The surface that this binder covers is made of helices and neighboring loops, with exposed hydrophobic side chains set among small polar and acidic ones. It belongs to a DUF4325 domain-containing protein from Methanosphaera.

The target sequence is: MIIKLYDEYKSSLNSVNMARDLFKQINNSSELEVILDFENVEFITLSFTQEYMTLKHDTGKRIHEINLNEENKTMLNVIAEKYGEKI

The starting design is a minibinder of 93 residues: SEDEEELADFKRIFRKYENSPPKFQKALASVLRSFDKSKNRKYKIKILKILEELAKEFKPKNKEQKLFKLEIKNLVKYMKKELKKEEEEEEEQ

The predicted pose of the binder on its target:
């Protein structure tokens, strides 16, 4: 499945609740592979990123991030290091 | 005005809580919310100026503060892009 985050949350991923809502959709799907499309997402907060990475670590789904801008990729990777991951 | 009072409060809060991570993070979230909700371009530009000053002056001392520095830098870039989009939309109308 492909989720376009801009369509759902617009240009700013800015709350713990957005991360939780996103993974509610992901975990309720029957599909095992999920592509998260960050096109036009300009900003992610530290609080969103921390919760996102916790939920990603805990999910049974395979998550693939695409179209990250440099700033968002950097933010995600700084937190992903805690989990031994690279995005 | 209420806007000028809020701007002064943001500056004080960032300075007061730079060593209190939960309160500092809450202040950044509050500034972002105020920026995103406002229709007042002059107010938004003043918010951007406050964050630009913060980005220059904030000296991280530990890993958590380095994350806040990164967030502040990214927030400045975001606000610049949003103000540019608003300007372009006004020209089309």
């Amino acid at each position: 499945m492909i989720i376009k985050l801009y369509d759902e949350y617009k240009s700013s991923l800015n709350s713990v609740n957005m991360a939780r809502d996103l993974f509610k959709q992901i975990n309720n799907s029957s599909e095992l592979e999920v592509i998260l499309d960050f096109e036009n997402v300009e900003f992610i907060t530290l609080s969103f990123t921390q919760e996102y990475m916790t939920l990603k670590h805990d999910t049974g789904k395979r998550i693939h991030e695409i179209n990250l801008n440099e700033e968002n990729k950097t933010m995600l990777n700084v937190i992903a290091e805690k989990y031994g991951e690279k995005i | 005005s209420e806007d000028e009072e809020e701007l002064a409060d943001f500056k004080r809060i960032f300075r007061k809580y730079e060593n209190s991570p939960p309160k500092f993070q809450k202040a950044l979230a509050s500034v972002l919310r105020s920026f995103d909700k406002s229709k007042n371009r002059k107010y938004k530009i003043k918010i951007l100026k406050i964050l630009e000053e913060l980005a220059k002056e904030f000296k991280p001392k530990n890993k958590e503060q380095k994350l806040f520095k990164l967030e502040i830098k990214n927030l400045v870039k975001y606000m610049k892009k949003e103000l540019k989009k608003e300007e372009e939309e006004e020209e089309e109308q």

All structures and all gains or losses in binding described here come from computation, and none has been checked by experiment.

At the start, the binder meets the target mainly through helix 4. Binder L67, F68 and L70 cover a patch formed by target L46, T74, M75, V78 and I79, while binder E71 lies against target L46 and hydrogen-bonds to its backbone. Binder N74, L75 and Y78 gather around target F43, joined by L32 from helix 2. Binder K77 and K81 form salt bridges with target E71 and E42, respectively. Both chains have an E71, but every mutation below is in the binder.

The first candidate is mutant L32V, and its predicted binding is enhanced. Leucine at this helix 2 position rests on target F43; valine keeps that contact and also meets target T45. The shorter, beta-branched side chain may let the surfaces fit more closely. L32V is carried forward.

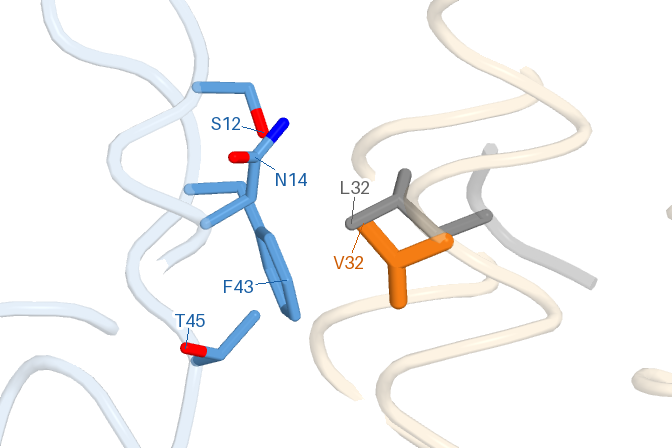
L32V is shown with the old side chain in gray, the new one in orange, and target S12, N14, F43 and T45 in blue. Dashes in these pictures mark polar contacts in a single prediction; only those that persist from model to model count as bonds in the text.

Taken on its own, A27V appears to disfavor binding in the model. Neither alanine nor valine at this helix 2 position keeps a contact with the target, so the interface does not explain the loss. Alanine stays.

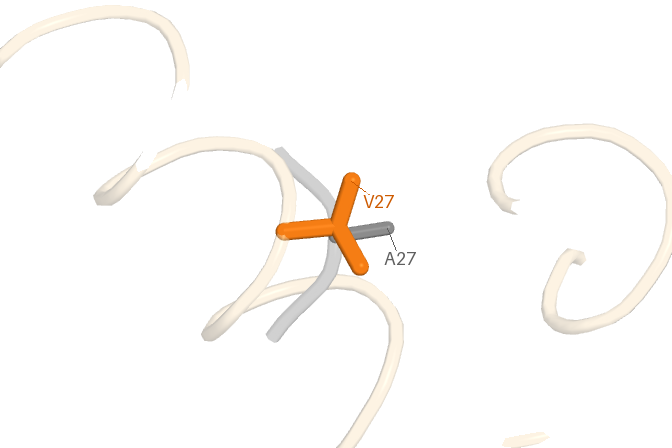
A27V is shown with no target residue near enough to draw.

The R33Q variant is predicted to bind the target about as well as the best design so far. Arginine, on helix 2, only grazes target N14, whereas glutamine lies against it and hydrogen-bonds to its backbone. A new hydrogen bond can bring little when it replaces bonds to water, which may be the case here. The mutation is not kept.

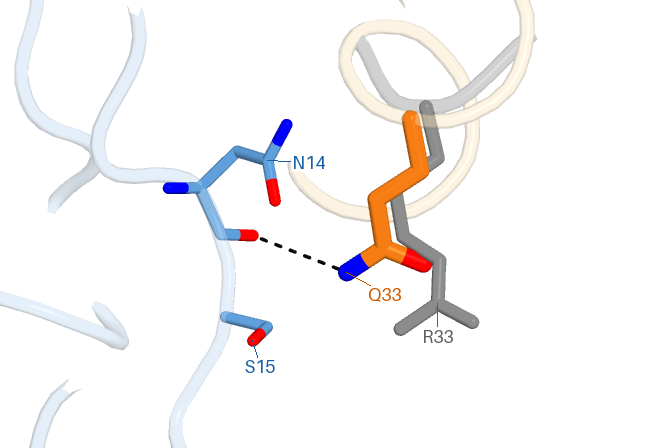
R33Q is shown beside target N14 and S15.

As a variant of the best design so far, A29K is a much weaker binder by prediction. Alanine at this helix 2 position has no lasting contact, and lysine merely brushes target N14 and S47. A long, positively charged side chain may be costly to accommodate here without a good partner. The candidate is set aside.

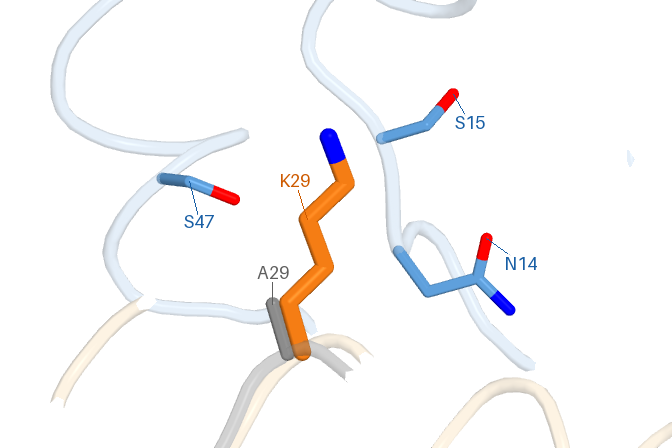
A29K is shown with target N14, S15 and S47.

The Y78N variant is expected to bind far less strongly. The helix 4 tyrosine lies across target S12, E42 and F43, and with asparagine in its place the binder cannot be positioned reliably. There are thus no new contacts to inspect, but a small amide plausibly cannot cover the loop surface that the ring does. Y78 is retained.

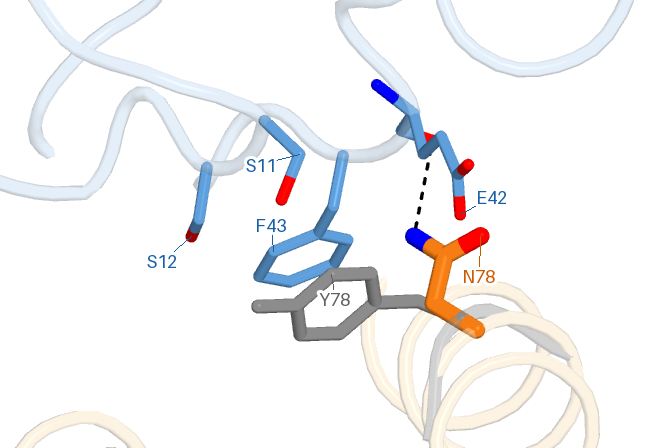
Y78N is shown with target S11, S12, E42 and F43.

In mutant Y78L, predicted binding is greatly diminished. The model yields no dependable arrangement of the complex once leucine replaces the ring that meets target S12, E42 and F43. Together with the asparagine result, this suggests that neither polarity nor hydrophobicity alone substitutes for the broad, flat shape of tyrosine, which stays.

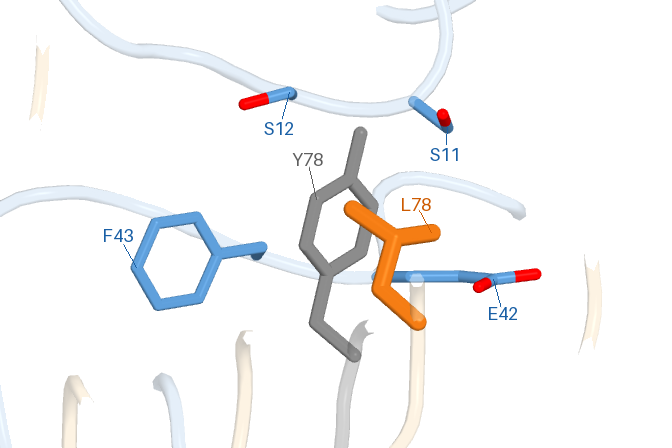
Y78L is shown with target S11, S12, E42 and F43.

On its own, V32F appears from the computation to disfavor binding strongly. Phenylalanine keeps target F43 and reaches S12 and N14, but gives up the contact that valine makes with T45. Elsewhere, binder L70 gains a contact with target V78. The predicted order at position 32, valine ahead of leucine and phenylalanine far behind valine, suggests a tight space in which touching more residues does not mean fitting better. V32 remains.

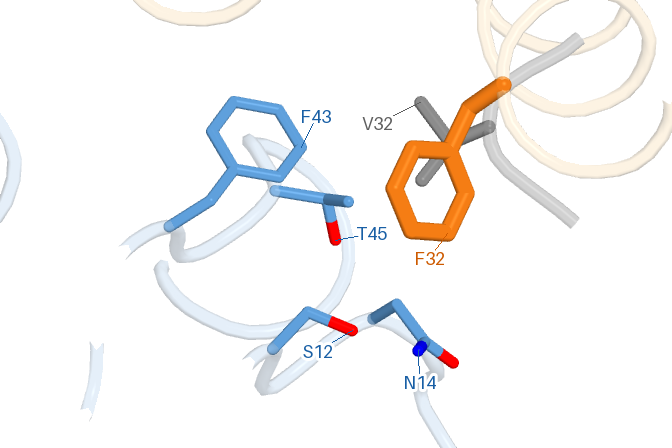
V32F is shown with target S12, N14, F43 and T45.

The L75F variant is computed to bind the target better. Both leucine and phenylalanine at this helix 4 position press against target F43, but an aromatic ring may make a fuller contact with another ring. Binder N74 also gains a hydrogen bond to the backbone of target E71, so a small adjustment of the helix may contribute. L75F joins L32V in the best design so far.

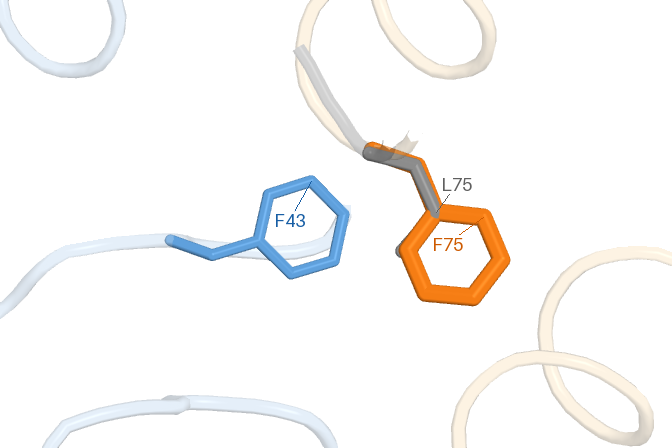
L75F is shown next to target F43.

As a variant of that design, F75Y is predicted to be a far weaker binder. Phenylalanine sits on target F43, whereas the tyrosine variant has no trustworthy placement on the target. The two differ only by a hydroxyl, so a site that accepts leucine and phenylalanine may lack either the room or a hydrogen-bonding partner for that group. F75 is kept.

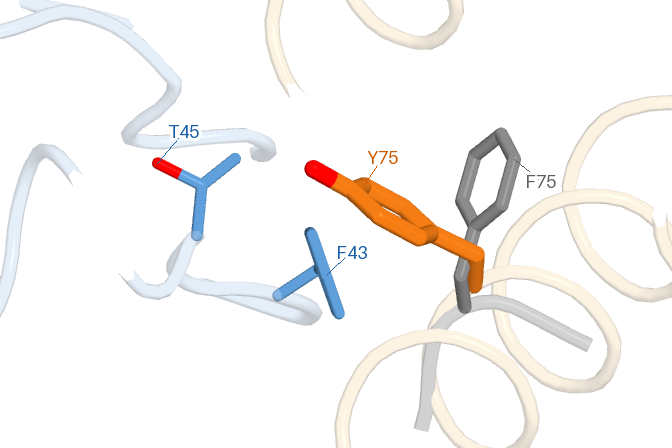
F75Y is shown with target F43 and T45.

The R33Q variant, now made on the L32V/L75F background, is expected to bind about as strongly as its parent. Glutamine again replaces a glancing touch on target N14 with closer contact and a backbone hydrogen bond. This time binder L67 loses target I79, binder L70 loses target T74, and binder N74 loses its hydrogen bond to the backbone of target E71. Gains and losses may cancel, and R33 stays.

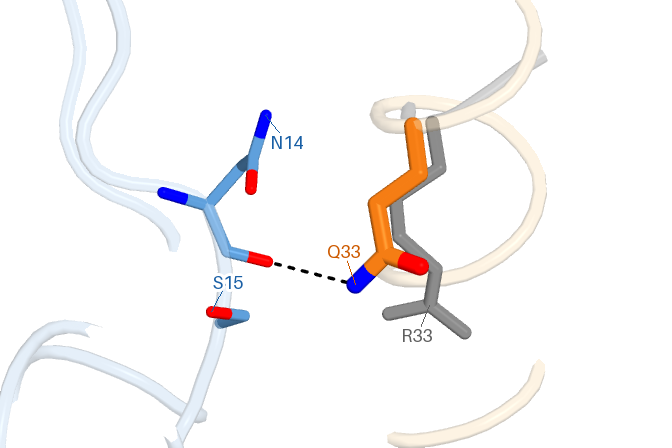
R33Q is shown with target N14 and S15.

Mutant Y78E has sharply diminished predicted binding. Tyrosine covers target S12, E42 and F43, while the glutamate variant cannot be placed with any certainty. Repulsion from target E42 could play a part, but the neutral replacements fare badly too, so loss of the ring is the simpler inference. The mutation is dropped.

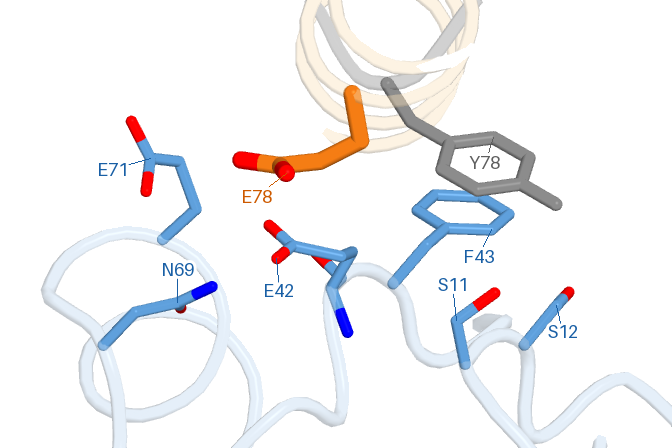
Y78E is shown laid onto the earlier design's pose, with target S11, S12, E42, F43, N69 and E71.

Taken alone, E71Y appears in the model to disfavor binding by a wide margin. The binder's glutamate on helix 4 touches target L46 and hydrogen-bonds to its backbone. Tyrosine spreads over target F43, T45, L46 and M75 but lacks that bond, and binder L67 loses contact with target I79. Covering a backbone group without satisfying it is generally costly, and the added bulk may also shift the helix. Binder E71 is retained.

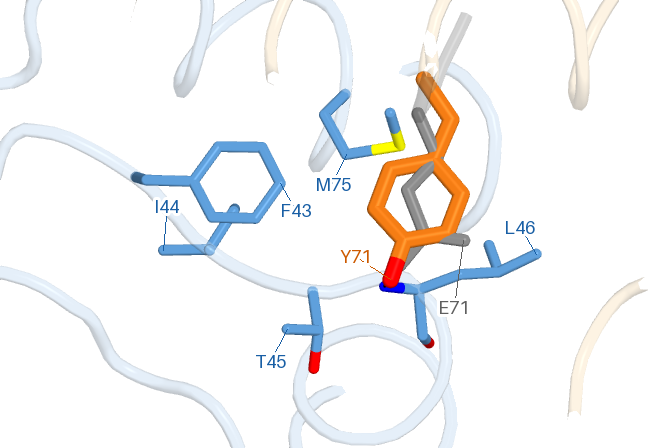
Binder E71Y is shown with target F43, I44, T45, L46 and M75.

The A29D variant is predicted to bind the target better. Where alanine has no stable contact, aspartate forms a hydrogen bond to target S47. Its short side chain seems to put an acceptor within reach of the serine hydroxyl, which the longer, positive lysine cannot offer. A29D is carried forward, making A29D/L32V/L75F the best design so far.

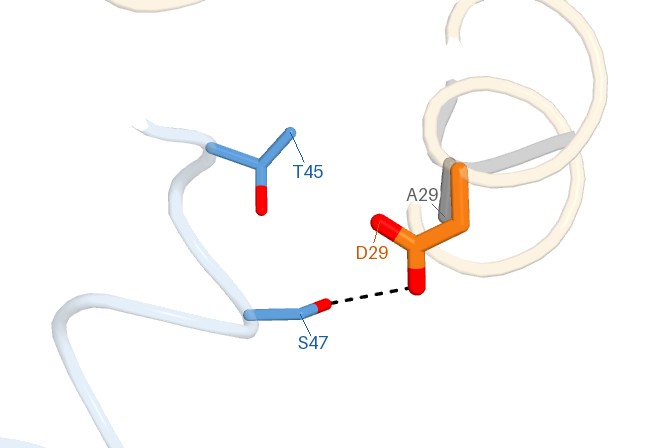
A29D is shown with target T45 and S47.

As a variant of this design, E82H is modelled as an about equally effective binder. Glutamate, on helix 4, only skims target S11 and E42, and histidine makes no persistent contact. The salt bridge from binder K81 to target E42 is also lost, at little apparent cost, perhaps because water screens charges at this edge of the site. E82 stays.

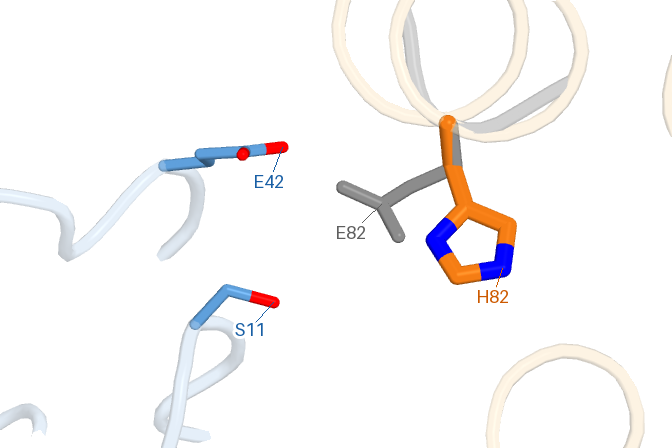
E82H is shown with target S11 and E42.

The I47L variant is expected to bind about as strongly as the best design so far. This position is on helix 3, where neither side chain holds a contact with the target, and exchanging one aliphatic isomer for another presumably disturbs little. The mutation is not adopted.

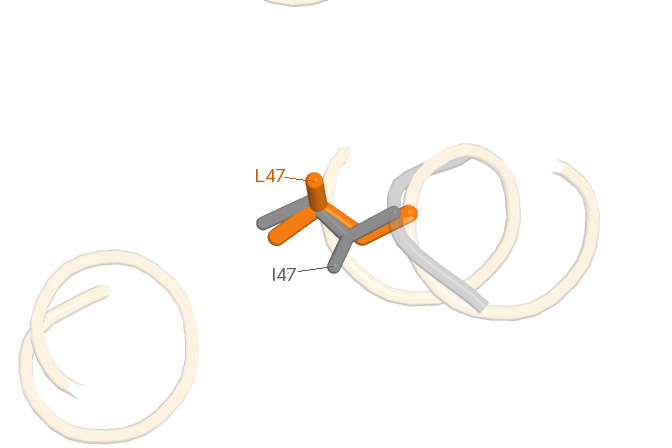
I47L is shown with no target residue close enough to include.

In mutant K81R, predicted binding is preserved. The helix 4 lysine forms a salt bridge with target E42. Arginine keeps it, hydrogen-bonds to the backbone of that residue and also pairs with target E71, while binder K77 loses its own salt bridge to target E71. The charge pairs appear to be rearranged without net benefit, and K81 remains.

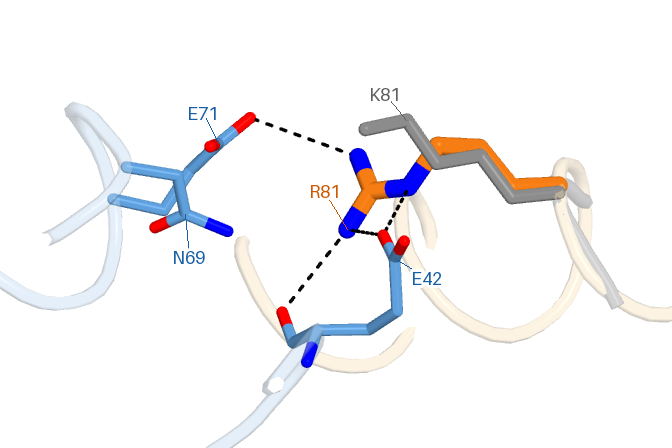
K81R is shown with target E42, N69 and E71.

Taken on its own, K85R appears binding-neutral in the computation. Lysine, farther along helix 4, forms a salt bridge with target E42, whereas arginine settles on no target residue. That ion pair therefore seems to contribute little. K85 is left in place.

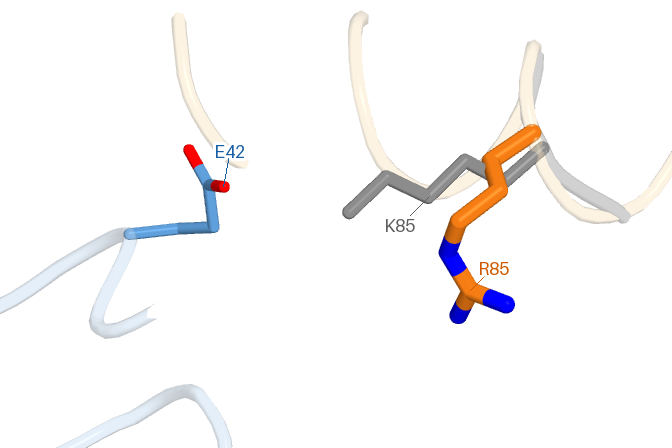
K85R is shown with target E42.

The best design overall is A29D/L32V/L75F, which is predicted to bind far better than the starting design. Its sequence is: SEDEEELADFKRIFRKYENSPPKFQKALDSVVRSFDKSKNRKYKIKILKILEELAKEFKPKNKEQKLFKLEIKNFVKYMKKELKKEEEEEEEQ

Its interface is modelled with confidence. Helix 4 still provides the main contact surface, and helix 2 adds polar contacts on either side of V32. Binder D29 hydrogen-bonds to target S47, binder Q25 rests on target L46 and bonds to S47 and Q50, and binder D36 bonds to target S12 and N14. No candidate alters Q25 or D36, so their individual worth is untested.

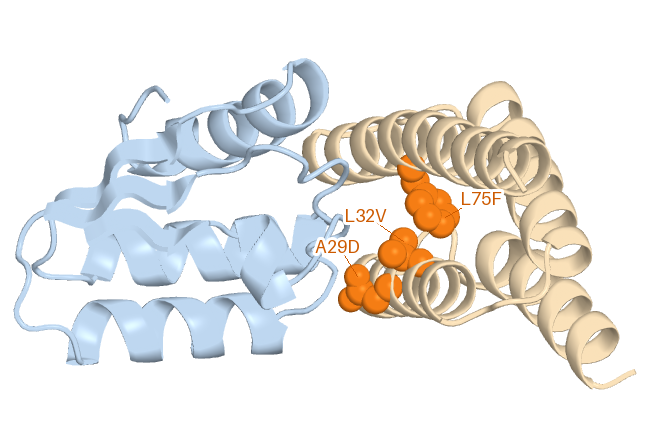
The whole final complex is shown with the target in pale blue, the binder in pale orange, and the side chains that differ from the start as orange spheres.

For this target, the predictions favor a binder that surrounds target F43 with closely fitted side chains: a compact hydrophobic residue at binder position 32, a ring without a hydroxyl at 75, and tyrosine at 78. They also favor acidic side chains that accept well-placed hydrogen bonds, with binder E71 at the backbone of target L46 and binder D29 at target S47. Binder L67, F68 and L70 provide nonpolar cover for the patch around target L46, M75, V78 and I79, although no alternatives are examined there.

The changes to avoid, by the same predictions, are a bulky ring at binder position 32 or 71, a hydroxyl on the ring at 75, loss of the ring at 78, lysine at 29 and valine at 27. Glutamine at 33 and rearranged salt bridges around target E42 leave computed binding about where it is.